The surface this binder covers is a stretch of helices and loops on ScpB, a subunit of the SMC-Scp complex from a Candidatus Woesearchaeota archaeon. Aromatic and aliphatic side chains lie there among charged ones, and the binder, a helical miniprotein of 93 residues, rests across them.

Target sequence: MKELKSKIEAVLFCIPEGVDTKKLARVCGIGSAGHVKTALQEMRKEFEESERGVRLMEKEGIWKFAIPDLHVPLVKEAAKPEIEKAILETLAFIAYKKSAKQSEVVKVRSNKAYNHIKHLEDHGFITAKQKGKTRLLSPTKKFYEYFNLREDEDIKVED

Starting binder: SEEEDLKKLKKINKELIKLLEKIKKASEEEKEKLVKEYLRKFRKGKKILKRHPNPKLEEYGKMFVLGLLGIRAPERYGISSIEEVIEKAKKLN

The predicted pose of the binder on its target:
Amino acid sequence: MKELKSKIEAVLFCIPEGVDTKKLARVCGIGSAGHVKTALQEMRKEFEESERGVRLMEKEGIWKFAIPDLHVPLVKEAAKPEIEKAILETLAFIAYKKSAKQSEVVKVRSNKAYNHIKHLEDHGFITAKQKGKTRLLSPTKKFYEYFNLREDEDIKVED
Amino acid sequence: SEEEDLKKLKKINKELIKLLEKIKKASEEEKEKLVKEYLRKFRKGKKILKRHPNPKLEEYGKMFVLGLLGIRAPERYGISSIEEVIEKAKKLN
């Protein structure tokens, strides 16, 4: 049982998308998927009872290691921030307006906003349309998908 | 008046801060109810903000969106997710 749990742990570490019990049994050299399922259920309880940074999760027969929701921001930020905090604030202002004149954004966010806007455009978070002598800035579909937003529900201004 | 609307925005901001604190600690079941309430107050705040293209008041609109981003995508916000938004929102008032 301890040796089997050790094998399962190693396999799941290397396959982040997860594995079903039949494949785990085959890879671990075990003739019984039932033994593997029993080991997985015990491991899940053991991981939940310990103060570990990972959990063992199951959905539709697929087992994988997962990061608790509380720790997701920590893990994502450990390698590299995708959007600097100052740029994120400029993006939030544009999103609040839904359609913001570039001149308004710079007035509120300072001249540093020119660089923020360029970064956001380059990475596809906003689009710009020429309107007279200025540009109108709006969030893109990528913005809503990236932040898990429901465009018609979460930021929509109600009548 | 702008002064009355600022008082309303400060009240909404306080209510949203309390909701963020509750959402931070909530179970998944309770979280959905709290998020629904957050959105209702957010929309109320946006209606007030439509009347005022004043940068001072529009700072509340930015803050309300930052709170929503912290709720919907904590993994994208970095280490200082909802807690940082709460601290910034308190300083705004």

Every structure, gain, loss and tie described here is a computational estimate, not a measurement. Each round makes several swaps in the incumbent, the best binder so far, and is judged against it.

The L69→I + P74→A + K88→P variant is predicted to bind far worse. Binder I69 keeps target F143 and F147 but trades L149 for A92, while position 74 makes no lasting contact either way. P88 gives up a salt bridge to target E89 and puts proline in a helix, which may help explain why the whole binder shifts.

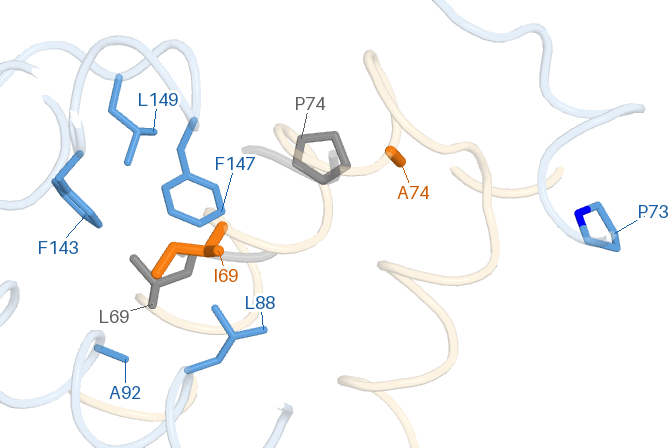
L69→I and P74→A near target A92, F143, F147 and L149, with old side chains gray, new ones orange and target residues blue. Each close-up shows one of several predicted models, with close polar atoms joined by dashes; the text follows the consensus of the predictions, so the two can differ.

After K46→V + K62→I + R72→M, the binder is expected to hold on more tightly. V46 exchanges hydrogen bonds for nonpolar contact with target Y96 and still meets V157. I62 stays against target F93, and M72 keeps target L149 and a backbone hydrogen bond to N148. Salt bridges to target E89 and D154 disappear, but so do like-charge encounters with R109 and R150. Uncharged side chains plausibly suit these partly oily sites, and this design becomes the incumbent.

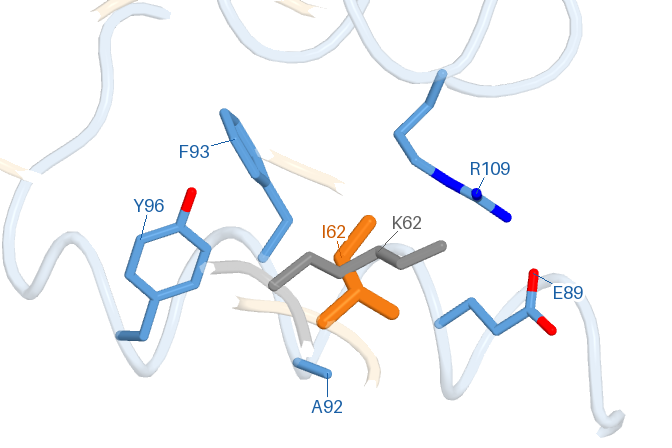
K62→I beside target E89, F93 and R109.

Taken together, L66→F + E75→K + S80→E appear in the model to disfavor binding. The bulkier F66 keeps target L88 but exchanges A92 for charged E89, and K75 loses target I67. A new salt bridge from E80 to target K85 apparently cannot compensate.

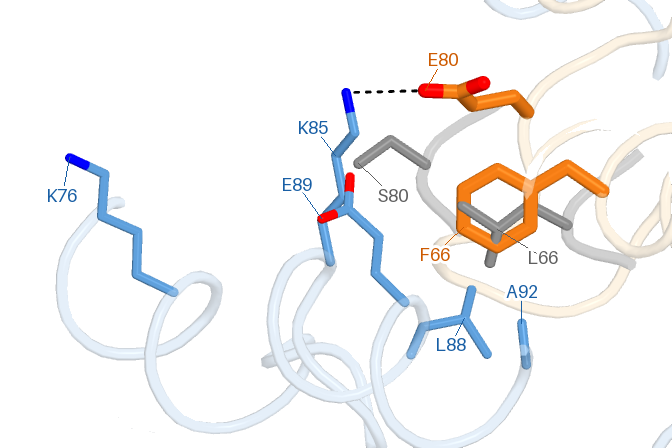
L66→F and S80→E with target K85, L88, E89 and A92.

With F42→H + K50→S + M72→F on the binder, predicted binding is down. H42 still meets target I155, F72 retains N148 and L149, and S50 loses only glancing contacts. These small differences explain little, though histidine is a more polar partner for isoleucine.

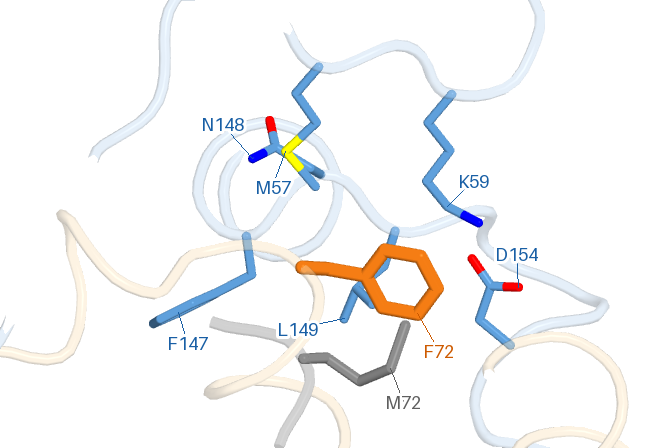
M72→F near target N148, L149 and D154.

The K31→Y + Y77→E + G78→L change badly hurts computed binding. Y31 loses the salt bridge to target D69, and E77 brings a charge against nonpolar target P81. L78 reaches target F147, but replacing glycine may strain the binder's loop.

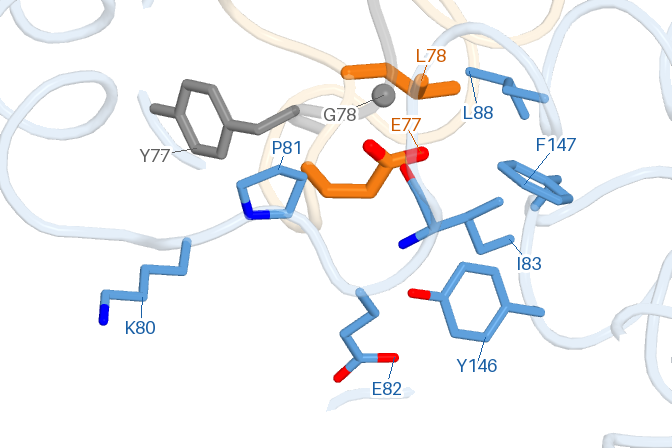
Y77→E and G78→L near target P81, L88 and F147.

Following R43→K + G61→A + Y77→H + G78→S, the binder should bind about as tightly as the incumbent, by prediction. K43 preserves the hydrogen bond to the backbone of target E153, and A61 firms up contact with target Y96. H77 moves from target P81 to V72, S78 grazes P81, and binder E58 loses its hydrogen bond to Y96. The incumbent stays.

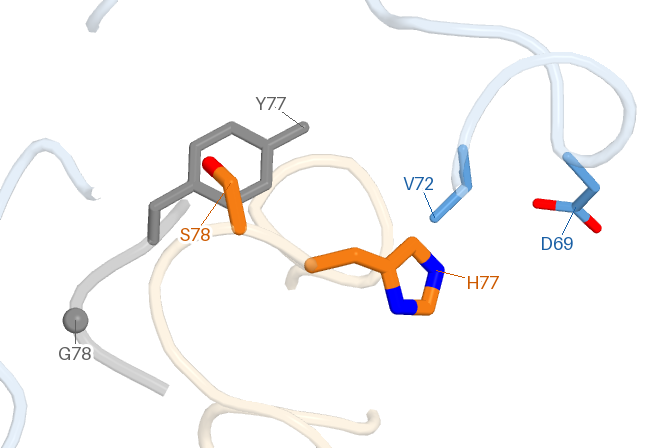
Y77→H and G78→S with target D69 and V72, the old binder overlaid on the new pose.

The F42→N + K47→Q + L49→Y variant is modelled as binding worse. N42 leaves target I155 to hydrogen-bond with Y96, Q47 lets go of target V157, and Y49 meets Y96 as leucine did. Reduced nonpolar cover over the target's loop is a plausible cost.

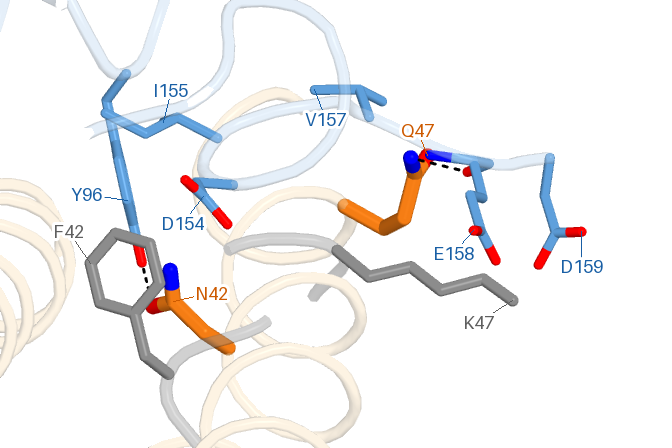
F42→N and K47→Q near target Y96, I155 and V157.

After F42→Y + I62→Y + L69→Y + A73→L, the predicted hold is far looser, and the binder cannot be placed reliably. The old side chains lay against target I155, F93, F143 and F147. Enlarging all four at once may overcrowd the interface.

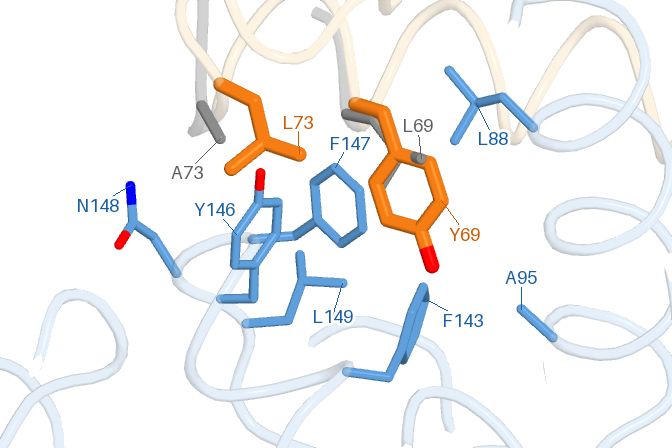
L69→Y and A73→L near target F143 and F147, the variant overlaid on the earlier pose.

As a set, F42→E + L69→M + A73→V are computed to weaken binding. M69 extends its reach to target L88, L91 and A92, and V73 adds target N148. E42, however, abandons target I155, and binder V46 loses V157. Again, uncovering that loop may be the cost.

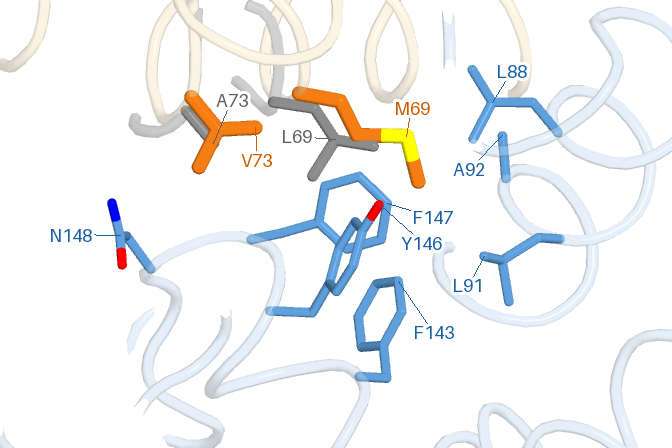
L69→M and A73→V among target L88, L91, F143 and F147.

With M72→D + A73→I + S80→E, predicted binding falls steeply. D72 pairs with target K59 at the expense of N148 and L149, while E80 simply rests against target K85. Both I73 and binder R76 lose target F147. A salt bridge seems a poor substitute for this close fit.

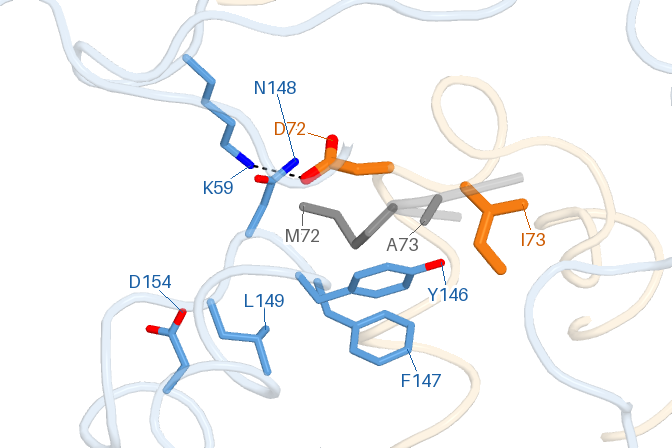
M72→D and A73→I near target K59, F147 and L149.

The E58→A + A73→V + G78→P change is neutral for modelled binding and is not kept. A58 still touches target F93 and V108, V73 keeps F147, and P78 skims target V72. Glutamate's hydrogen bond to target Y96 and salt bridge to K97 look dispensable, perhaps because repulsion from E104 leaves with them.

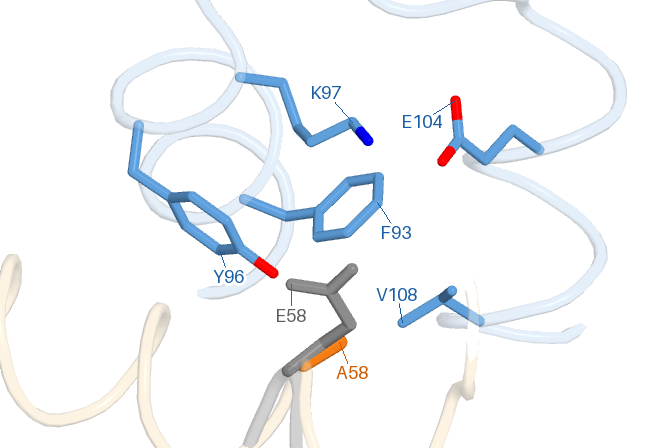
E58→A among target F93, Y96, K97, E104 and V108.

Following I23→F + G70→A + E84→D, the binder is expected to match the incumbent, which remains. Positions 23 and 70 have no lasting target contact before or after, and the shorter D84 preserves the salt bridge to target K85.

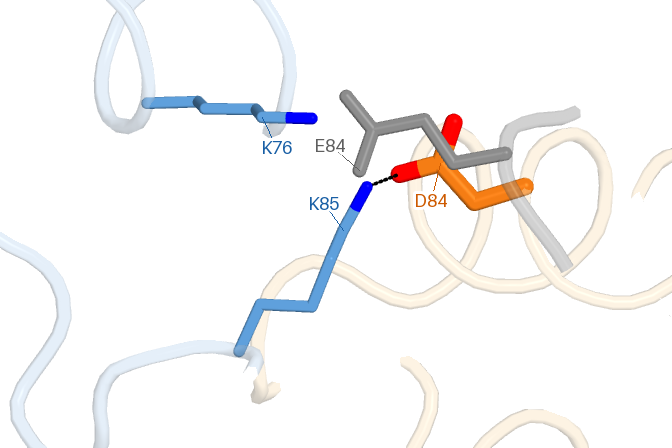
E84→D with target K76 and K85.

The K50→Q + E58→M + G61→L + M72→S variant is predicted to bind far worse, with no trustworthy placement. Leucine may be too large where glycine just brushed target Y96, and serine offers little to replace methionine against target L149. Both are conjectures without a structure.

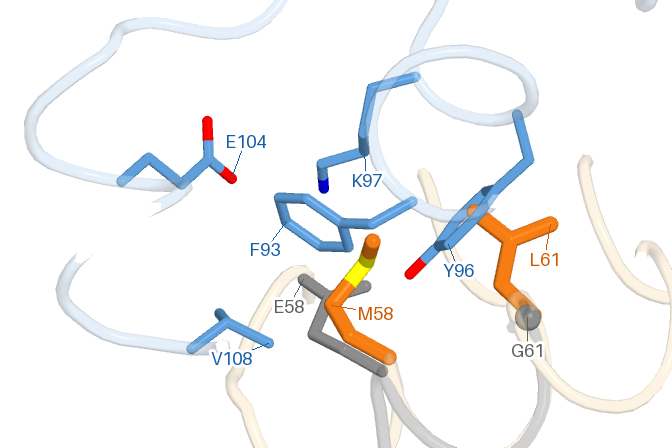
E58→M and G61→L near target F93, Y96 and V108, the variant overlaid on the earlier pose.

After E28→N + R43→K + V65→L + E75→W, the computed grip is about the same. N28 removes a like charge near target D69, K43 adds target V157, L65 adds target A95, and W75 keeps target I67. The extra contact brings no evident gain, and the incumbent stands.

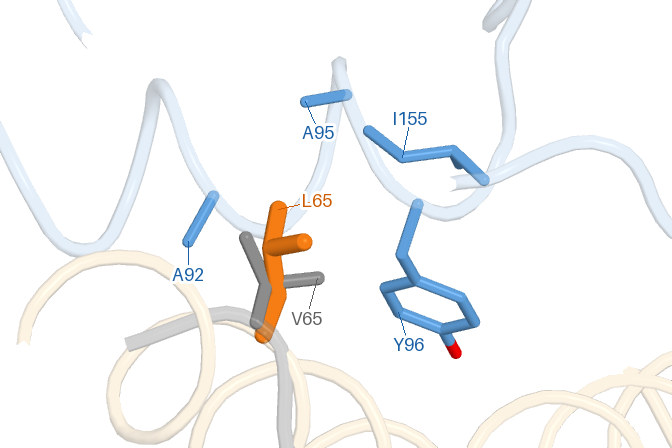
V65→L among target A92, A95 and Y96.

In combination, G61→T + L66→G + E75→D + R76→K strongly disfavor predicted binding, leaving the binder's position uncertain. Glycine removes the side chain that met target L88 and A92, and may loosen the binder's helix. Lysine may also fail to reproduce R76's hydrogen bond to the backbone of target Y146.

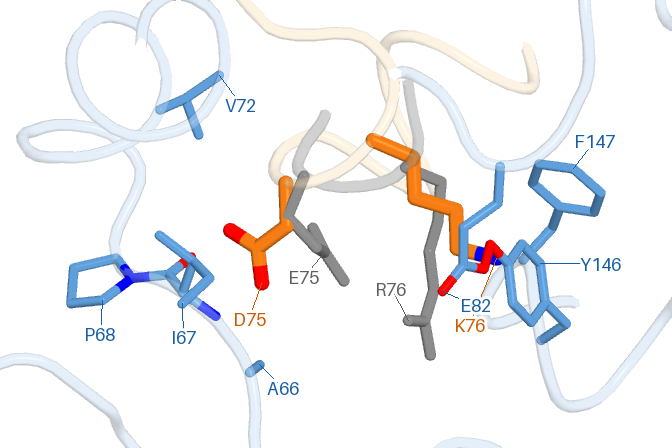
R76→K and E75→D near target I67, Y146 and F147, the variant overlaid on the earlier pose.

With V35→A + L39→K + Y77→F, modelled binding is flat. Position 35 stays clear of the target, K39 forms a salt bridge with target D154, and F77 moves from target P81 to L88. These pairings are chemically sensible, yet the incumbent is unchanged.

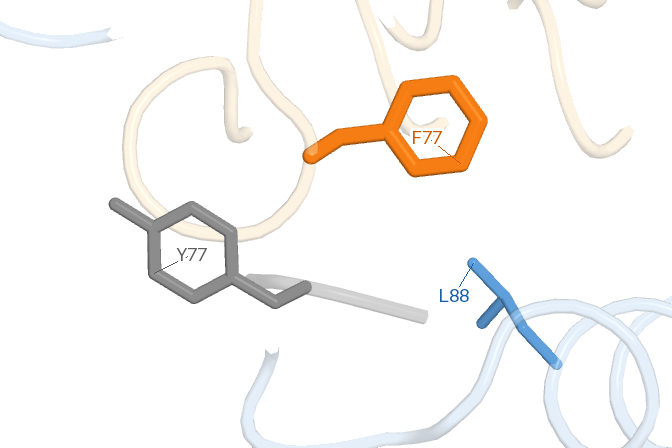
Y77→F beside target L88, the old binder overlaid on the new pose.

The L39→K + E58→Y + G61→A + Y77→F change helps predicted binding and gives a new incumbent. K39 and F77 again find target D154 and L88, and A61 meets target Y96. Y58 lies against target F93, Y96 and V108, replacing an acid near E104 with a ring suited to aromatic neighbors. The other three swaps have appeared in neutral rounds, which points toward Y58, although it is never tried alone.

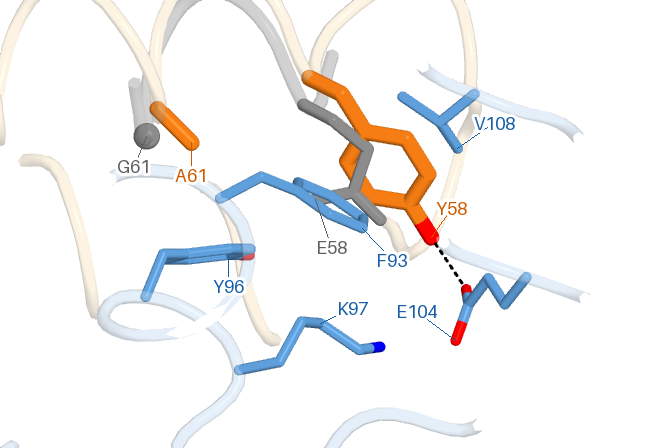
E58→Y and G61→A among target F93, Y96, E104 and V108.

Following K50→R + M72→Y + R76→Y, the binder is predicted to bind less tightly. R50 and Y76 lose hydrogen bonds to the backbones of target Y96 and Y146, respectively. Y72 adds target K59 and D154, but the binder shifts and its L68 leaves target L149. The added bulk may disturb the fit.

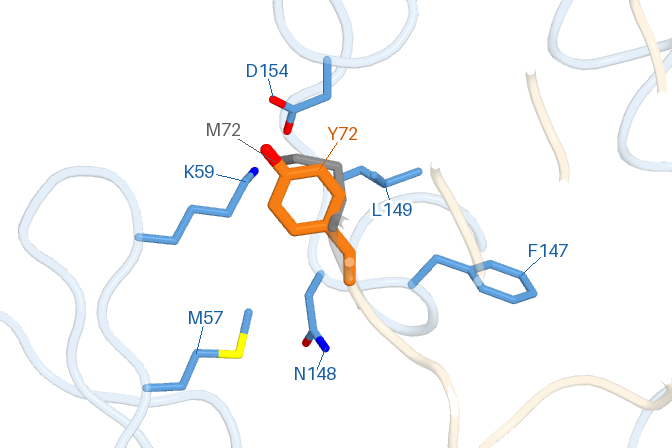
M72→Y near target K59, L149 and D154, the old binder overlaid on the new pose.

The best design overall carries K46→V + K62→I + R72→M from the second round and L39→K + E58→Y + G61→A + Y77→F from the seventeenth. It is predicted to bind better than the starting design, with a confidently modelled interface.

Final binder: SEEEDLKKLKKINKELIKLLEKIKKASEEEKEKLVKEYKRKFRKGVKILKRHPNPKLYEYAIMFVLGLLGIMAPERFGISSIEEVIEKAKKLN

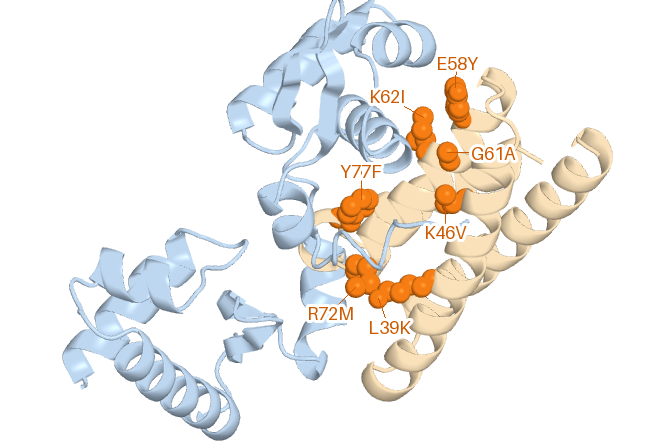
The final complex, with the target pale blue, the binder pale orange and side chains that differ from the start as orange spheres.

For this target, the predictions favor a largely nonpolar face. Against target A92, F93, Y96 and V108, that means tyrosine at binder position 58, a small residue at 61, and aliphatic side chains at 46, 49, 62, 65 and 66. Binder L69, A73 and M72 cover target F143, F147 and L149, with F42 against I155 and F77 against L88. Around them, binder K50 and R76 hydrogen-bond to the target's backbone, while K39, E84 and K88 pair with target D154, K85 and E89.

The predictions discourage polar replacements for binder F42, aromatic or short polar residues at 72, several enlargements at once in the core, and proline or glycine in place of helical contact residues. Added salt bridges do not reliably improve computed binding. Because the swaps always come in groups, these preferences are inferences from combinations.